# Fitting a minibinder to a DUF2513 domain-containing protein

How can two helices cover exposed hydrophobic side chains while satisfying the acids and bases scattered among them? That is the problem posed by this site on a DUF2513 domain-containing protein from Gammaproteobacteria. All structures and binding outcomes here are computed predictions, with no measurements behind them.

Target: MKRDMDLIRKLVLFIEEKEDDHPIIKAPFEGYSNLQLEEHYHLLFEAGLVRCETICSNSTPSRVVKVIPFSLTWEGHEFADAVRNETIWEKAKEKIISQVGGLPFDVLKGVLIGMCREVVQGSQ

Starting minibinder: SDEERARRITAIAEELEDLAPGAGDIEEMEEILAIMELFLEQFRNNPRYRPEYLIVSRSYDALRARLERARAQ

Predicted structure:
Amino acid sequence: MKRDMDLIRKLVLFIEEKEDDHPIIKAPFEGYSNLQLEEHYHLLFEAGLVRCETICSNSTPSRVVKVIPFSLTWEGHEFADAVRNETIWEKAKEKIISQVGGLPFDVLKGVLIGMCREVVQGSQ
Amino acid sequence: SDEERARRITAIAEELEDLAPGAGDIEEMEEILAIMELFLEQFRNNPRYRPEYLIVSRSYDALRARLERARAQ
Repeated sequence: MKRDMDLIRKLVLFIEEKEDDHPIIKAPFEGYSNLQLEEHYHLLFEAGLVRCETICSNSTPSRVVKVIPFSLTWEGHEFADAVRNETIWEKAKEKIISQVGGLPFDVLKGVLIGMCREVVQGSQ
Repeated sequence: SDEERARRITAIAEELEDLAPGAGDIEEMEEILAIMELFLEQFRNNPRYRPEYLIVSRSYDALRARLERARAQ
């Protein structure tokens, strides 16, 4: 299953808007299967963007079977800030895809930060 | 910490209990039951989380009975 960076953005912004520390067991997103959502919770955990609880395999205890997010980490908040502007988000994706044919996370974050910086400087 | 983890496990058990009555169709009931099964398997014989296990176990039994009734219709 391909990583969907638009879904990653939606999930991070959804988690940011929560005003409690309750677990996210079902997210209210139309057009995404439960398999897609669960795989992306796992990716958020692997990227260090969320605090979560995990359920692991009994037969292979190091294997994570389920990720249950609660809130954003510090890095998750920084990512949320970088992706919040939809216009900058779409421009960053187009720029990176046209040059490298994909959306590597560290490249995307760096470009987003740079574009935000250029907007501030250009408004002077 | 062990205390922070315990609070999260309690919160998960309570959220599963709260979600079960609101499951609106067979697919949603099956999805919630699948998560409950994972929880119950992980904590079945863990005395530290016995109260959380019992919360989820009771909710699981009720939701499974509701699913079986829905499938019979």

Each step applies mutations to the incumbent, the best design so far. Target residues are marked as such, and all others belong to the binder.

## Step 1

Problem: Glu28 grazes target Lys26, Ile35 rests on target Lys66, and Leu38 covers target Ile55 and Val65. Do aspartate, threonine and alanine in their respective places improve or worsen binding?

Solution: They improve predicted binding and are carried forward. Asp28 forms a salt bridge with target Lys26, Thr35 meets target Ile25, and Ala38 makes only light contact. The charge pair or reduced crowding may help.

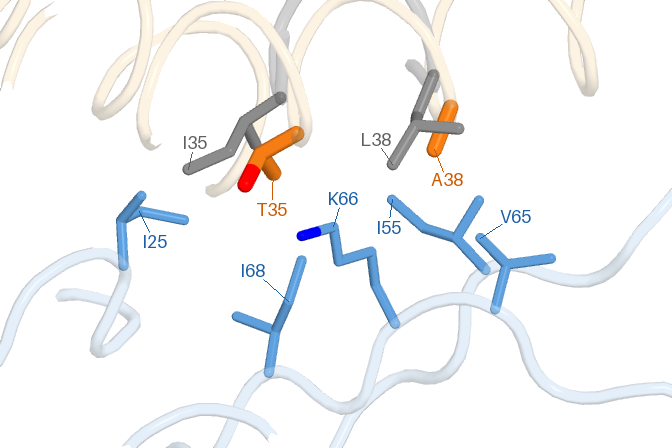
Alanine in place of Leu38 and threonine in place of Ile35 near target Ile25, Ile55 and Lys66, with old side chains gray, new ones orange and target residues blue. Throughout, dashed lines are the polar contacts of just the one model drawn; a bond that most other predictions lack is treated as absent in the text.

## Step 2

Problem: Glu31 touches target Asn34 near the like-charged target Glu38. Gln42 contacts target Ile55 and hydrogen-bonds to target Cys56's backbone. What's the verdict on phenylalanine in place of Glu31 and glutamate in place of Gln42?

Solution: Favorable: stronger predicted binding, making this the incumbent. Phe31 lies against target Ile25, Lys26, Asn34 and Glu38, while Glu42 keeps glutamine's contacts. Trading charge repulsion for aromatic packing probably helps, though neither mutation is tested alone.

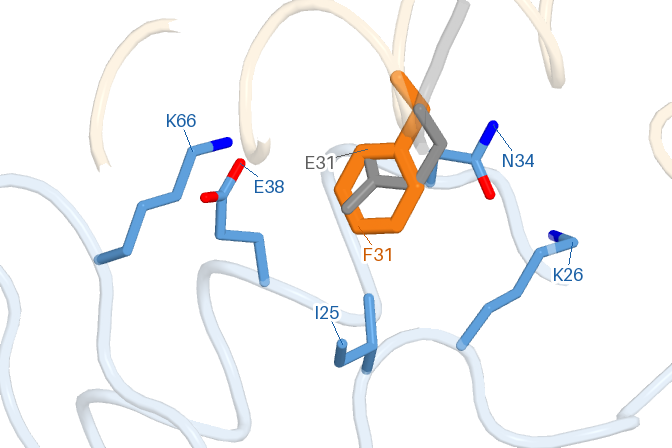
Phenylalanine in place of Glu31, beside target Ile25, Lys26, Asn34 and Glu38.

## Step 3

Problem: Glu15 touches target Pro23 and Ile25, and Glu41 contacts target Asn58. Does isoleucine in place of Glu15, with tyrosine in place of Glu41, reduce affinity?

Solution: Yes, predicted affinity falls sharply. No reliable binding arrangement emerges, so contacts cannot explain why.

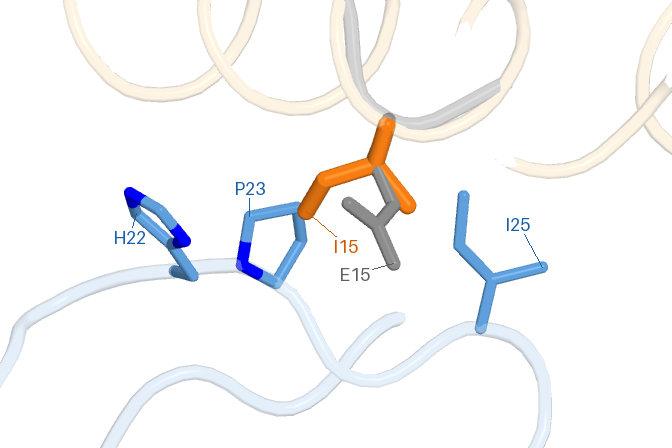
Isoleucine in place of Glu15, overlaid on the incumbent's pose near target Pro23 and Ile25.

## Step 4

Problem: Ile12 nestles among target Pro23, Glu53, Ile68 and Phe70. With methionine in place of both Ile12 and Glu41, and isoleucine in place of Phe31, does the variant bind more tightly than the incumbent?

Solution: No, modelled binding is much weaker. Met12 loses target Pro23 and Phe70, and Ile31 loses target Ile25 and Lys26. Met41 still touches target Asn58, but the backbone hydrogen bonds at 41 and 42 disappear. Several losses probably add up.

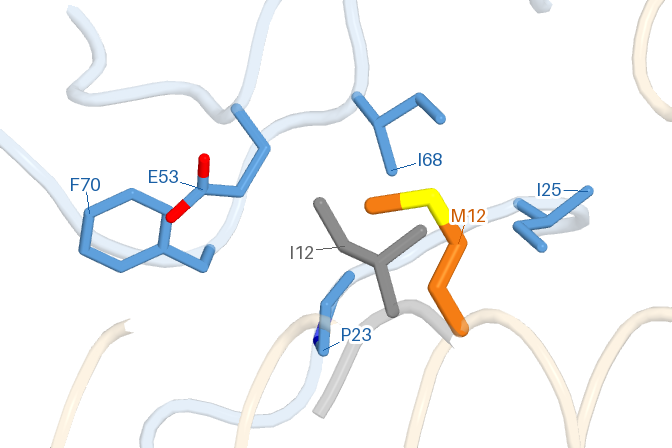
Methionine in place of Ile12, near target Pro23, Ile68 and Phe70.

## Step 5

Problem: Ile12 and Glu15 share target Pro23, while Ala38 brushes target Ile55, Val65 and Lys66. Do methionine, arginine and serine in their respective places improve or worsen binding?

Solution: They greatly worsen predicted binding. Ser38 settles against target Ile55 and Lys66, Arg15 keeps only target Pro23, and Met12 again loses target Pro23 and Phe70. That repetition suggests branched isoleucine fits better.

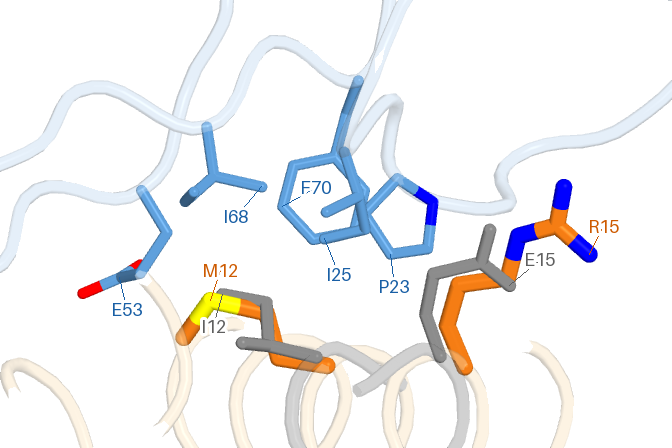
Methionine in place of Ile12 and arginine in place of Glu15, near target Pro23 and Ile25.

## Step 6

Problem: Arg5 pairs with target Glu53, Leu16 touches target Ile25, and Ala34 grazes target Lys66. What's the verdict on lysine in place of Arg5 and methionine in place of both Leu16 and Ala34?

Solution: Unfavorable: much weaker predicted binding. The binder cannot be placed confidently even though every charge is conserved, and the cause is unresolved.

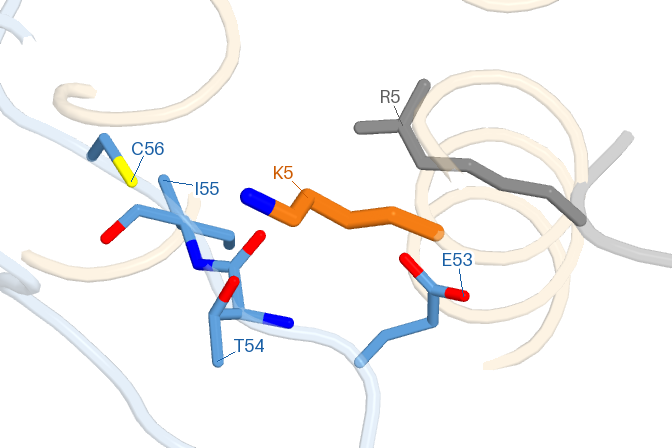
Lysine in place of Arg5, overlaid on the incumbent's pose near target Glu53.

## Step 7

Problem: Ile9 touches target Glu53, Ala11 meets target Pro23, and Glu27 skims target Ser33 and Asn34. Do glutamate, valine and leucine in their respective places reduce affinity?

Solution: Yes, computed affinity drops steeply, leaving no dependable pose. Repulsion between Glu9 and target Glu53 is one possible cause.

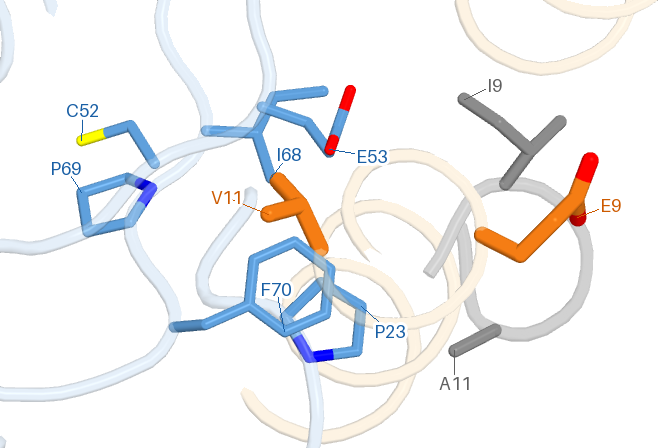
Glutamate in place of Ile9 and valine in place of Ala11, overlaid near target Pro23 and Glu53.

## Step 8

Problem: Ala11 touches target Pro23, Ala38 grazes the target's strands, and Glu41 contacts target Asn58. With leucine, phenylalanine and serine in their respective places, is binding tighter than the incumbent's?

Solution: No, predicted binding is weaker. Leu11 reaches target Asp21 and Phe70, and Phe38 covers target Ile55, Val65 and Lys66. However, Ser41 scarcely reaches target Asn58 and Phe39 leaves target Ile55, so the added bulk may displace existing contacts.

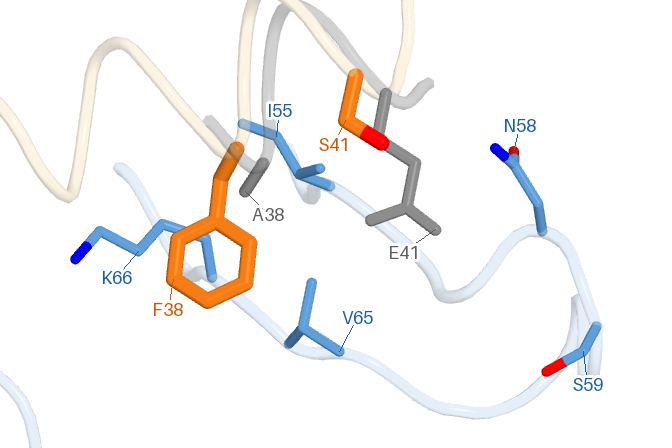
Phenylalanine in place of Ala38 and serine in place of Glu41, near target Ile55 and Asn58.

## Step 9

Problem: Phe31 covers the patch around target Ile25, while Ala38 grazes target Ile55 and Phe39 leans on it. Do serine, tyrosine and leucine in their respective places improve or worsen binding?

Solution: They worsen modelled binding severely. Ser31 retains only target Asn34, and Leu39 hardly reaches target Ile55. Tyr38's packing against target Ile55, Val65 and Lys66 apparently cannot compensate.

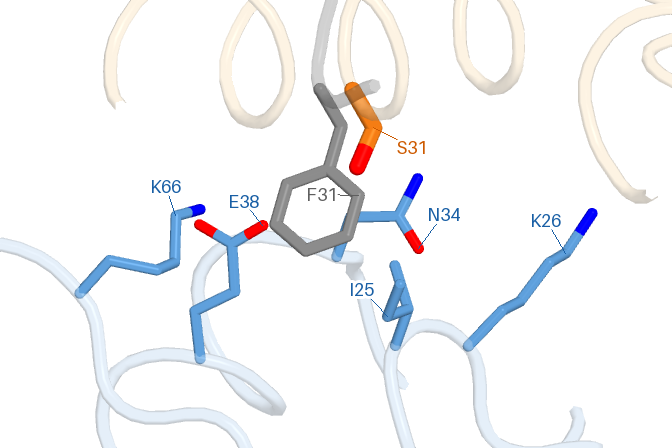
Serine in place of Phe31, near target Ile25 and Asn34.

## Step 10

Problem: Phe31 adjoins target Ile25, Glu41 target Asn58, and Glu42 target Ile55 and Cys56. What's the verdict on tyrosine in place of both Phe31 and Glu41, with valine in place of Glu42?

Solution: Unfavorable: weaker predicted binding. Tyr31 keeps the ring's contacts and hydrogen-bonds to target Ile25's backbone. Tyr41 and Val42 still pack but make no hydrogen bonds, and Phe39 leaves target Ile55, so the cost may lie at that end of the helix.

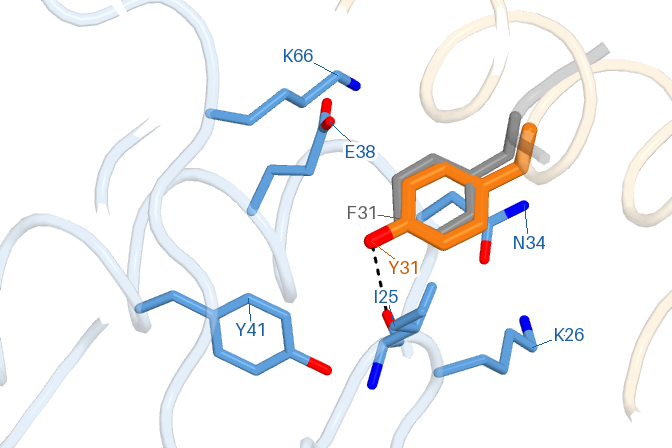
Tyrosine in place of Phe31, near target Ile25, Lys26 and Glu38.

## Step 11

Problem: Glu15 and Leu16 touch target Ile25, and Glu42 hydrogen-bonds to target Cys56. Do leucine, lysine and proline in their respective places reduce affinity?

Solution: Yes, expected affinity plunges, and the pose is uncertain. Proline may disrupt the second helix, and lysine may suit a hydrophobic neighbor poorly.

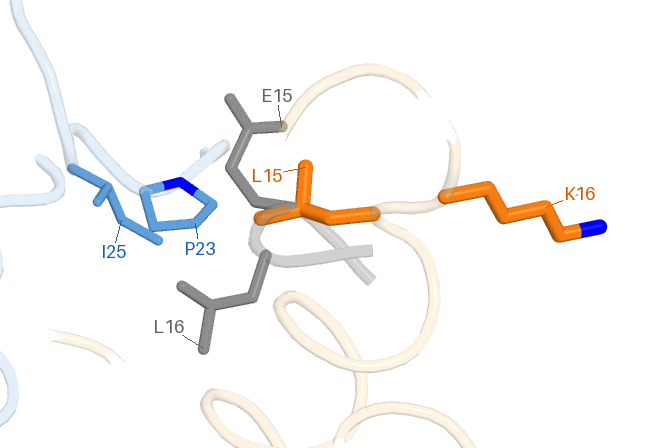
Leucine in place of Glu15 and lysine in place of Leu16, overlaid near target Pro23 and Ile25.

## Step 12

Problem: Arg8 pairs with target Glu53 and touches target Phe70, Glu27 skims target Asn34, and Thr35 grazes target Ile25 and Lys66. With asparagine, leucine and lysine in their respective places, is binding tighter than the incumbent's?

Solution: No, predicted binding is far weaker, without a trustworthy pose. Losing arginine's salt bridge could contribute, as could repulsion between Lys35 and target Lys66.

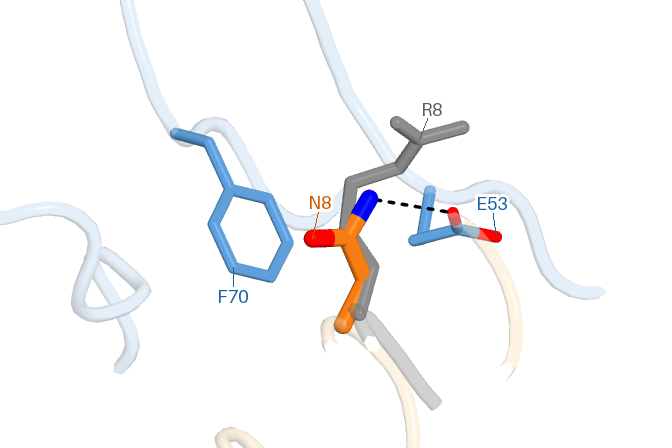
Asparagine in place of Arg8, near target Glu53 and Phe70.

## Step 13

Problem: Arg7 brushes target Asp21, Glu27 skims target Ser33 and Asn34, and Phe39 touches target Ile55. Do lysine, arginine and tyrosine in their respective places improve or worsen binding?

Solution: They worsen computed binding. Lys7 has no steady partner, Arg27 makes a backbone hydrogen bond with target Asn34, and Tyr39 keeps target Ile55. These contacts do not explain the decline.

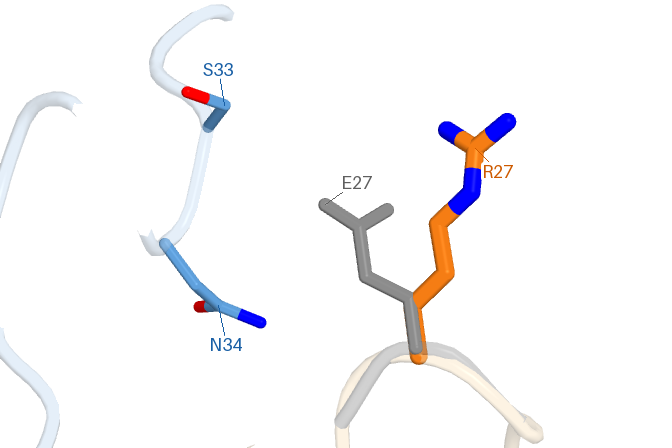
Arginine in place of Glu27, near target Ser33 and Asn34.

## Step 14

Problem: Asp28 engages target Lys26 and Asn34, while Glu15 and Phe31 share target Ile25. What's the verdict on tyrosine in place of Glu15 and glutamine in place of both Asp28 and Phe31?

Solution: Unfavorable: far weaker predicted binding, with no convincing complex. Removing a salt bridge and the neighboring ring together probably undermines this patch.

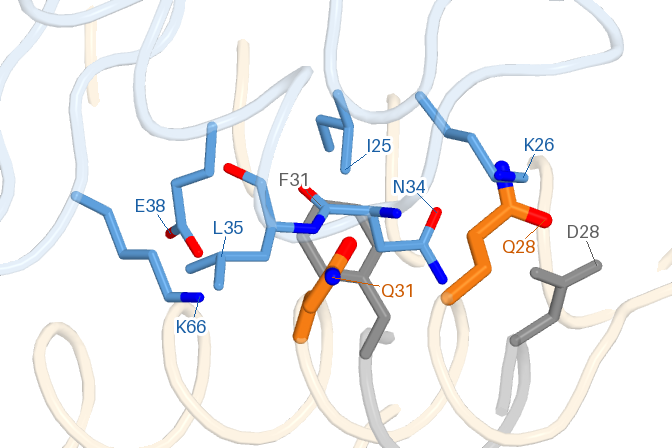
Glutamine in place of Asp28 and Phe31, overlaid near target Lys26 and Asn34.

## Step 15

Problem: Leu16 touches target Ile25, Thr35 grazes target Ile25 and Lys66, and Glu42 contacts target Ile55 and Cys56. Do methionine, tryptophan and lysine in their respective places reduce affinity?

Solution: No, predicted affinity seems steady, and the incumbent stays. Met16 keeps its partner, and Trp35 spreads across target Ile25, Glu38, Tyr41, Lys66, Val67 and Ile68. Lys42 hydrogen-bonds to target Asn58 instead of target Cys56. Phe31 loses target Glu38 and Phe39 loses target Ile55, perhaps cancelling the gains.

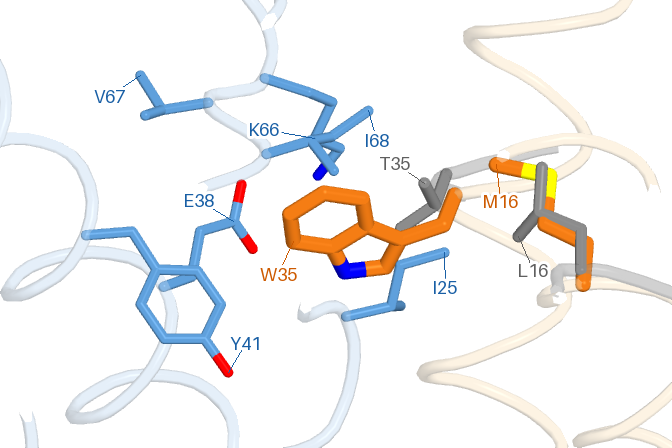
Tryptophan in place of Thr35 and methionine in place of Leu16, near target Ile25, Tyr41 and Ile68.

## Step 16

Problem: Arg8 and Ile12 both touch target Glu53 and Phe70, and Phe31 adjoins target Ile25. With lysine, glutamate and isoleucine in their respective places, is binding tighter than the incumbent's?

Solution: No, modelled binding is much weaker, and no clear pose emerges. Among several possible causes, Glu12 would bring negative charge into a largely hydrophobic site beside target Glu53.

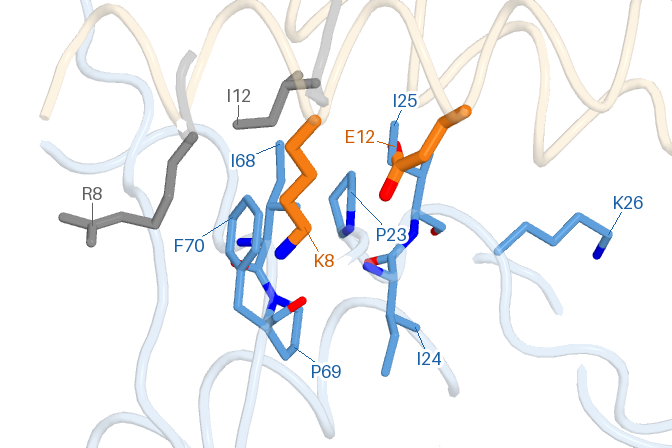
Glutamate in place of Ile12 and lysine in place of Arg8, overlaid near target Pro23, Ile68 and Phe70.

## Step 17

Problem: Arg5 pairs with target Glu53, Arg7 brushes target Asp21, and Arg8 also pairs with target Glu53. Do proline, isoleucine and glutamine in their respective places improve or worsen binding?

Solution: They greatly worsen predicted binding, and the pose shifts. Pro5 only grazes target Glu53, Ile7 lacks steady contact, and Gln8 touches target Glu53 and Phe70. Losing both salt bridges probably matters.

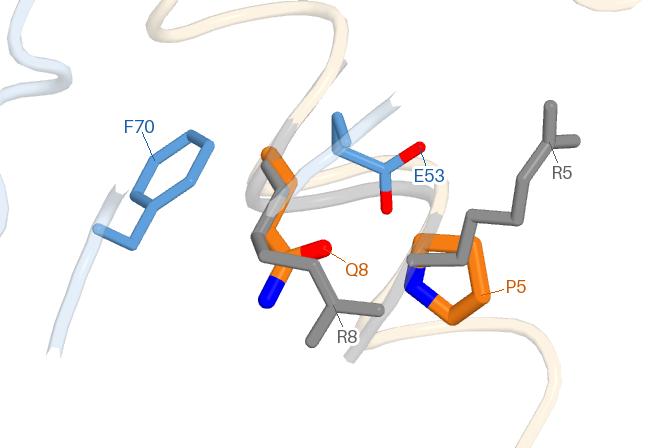
Glutamine in place of Arg8 and proline in place of Arg5, near target Glu53 and Phe70.

## Step 18

Problem: Glu15 touches target Pro23 and Ile25, Ala34 grazes target Lys66, and Glu41 contacts target Asn58. What's the verdict on aspartate in place of both glutamates and serine in place of Ala34?

Solution: Favorable: stronger predicted binding, and all three are kept. New hydrogen bonds join Asp15 to target His22, Ser34 to target Lys66, and Asp41 to target Asn58's backbone. Arg8 gains a salt bridge with target Asp21. Together these apparently outweigh Ile9 leaving target Glu53 and Ile12 leaving target Phe70.

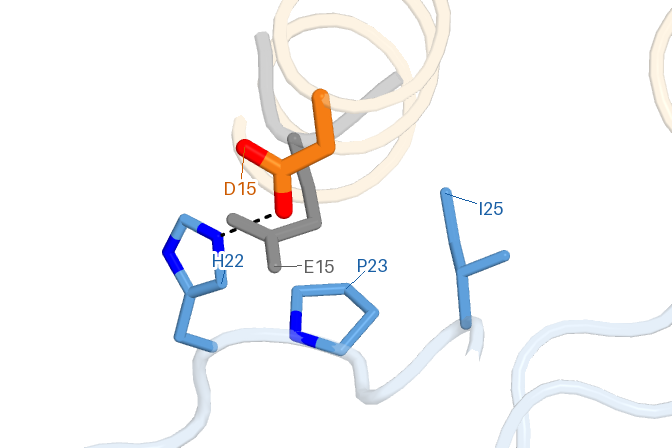
Aspartate in place of Glu15, near target His22, Pro23 and Ile25.

## Step 19

Problem: Asp15 hydrogen-bonds to target His22, Phe31 adjoins target Ile25, and Thr35 brushes target Lys66 and Ile68. Do serine, asparagine and lysine in their respective places reduce affinity?

Solution: Yes, computed affinity falls heavily, with no reliable pose. The missing ring and a positive charge near target Lys66 are again plausible causes.

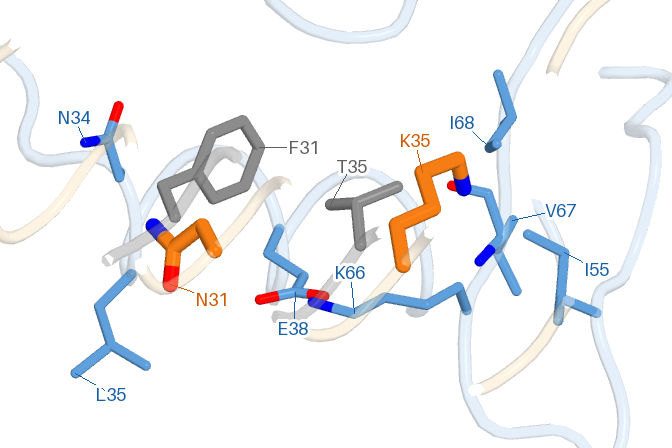
Asparagine in place of Phe31 and lysine in place of Thr35, overlaid near target Asn34, Glu38 and Lys66.

## What this target wants

The best design combines steps 1, 2 and 18. It has a confidently modelled interface and is predicted to bind far better than the start.

Final design: SDEERARRITAIAEDLEDLAPGAGDIEDMEFILSTMEAFLDEFRNNPRYRPEYLIVSRSYDALRARLERARAQ

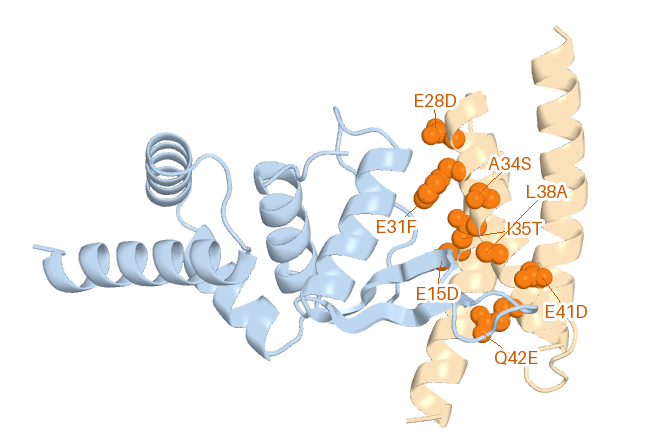
The final complex, with the target pale blue, the binder pale orange and side chains that differ from the start as orange spheres.

On the first helix, the predictions favor arginines at 5 and 8 for target Glu53, with Arg7 and Arg8 pairing with target Asp21. They favor branched Ile12 against target Pro23 and Ile68, Asp15 for target His22, and nonpolar Leu16 and Leu19 on target Ile25.

On the second helix, they favor Asp28 for target Lys26, an aromatic ring at 31, Ser34 for target Lys66, small Ala38, and Phe39 on target Ile55. Asp41 and Glu42 supply hydrogen bonds to the target's backbone. Position 35 accommodates threonine or, with accompanying changes, tryptophan.

The predictions discourage losing those arginines or the ring at 31, and placing acids at 9 or 12, lysine at 16 or 35, aromatic bulk at 38, or proline in either helix. Because mutations always come in groups, each single-position preference remains an inference.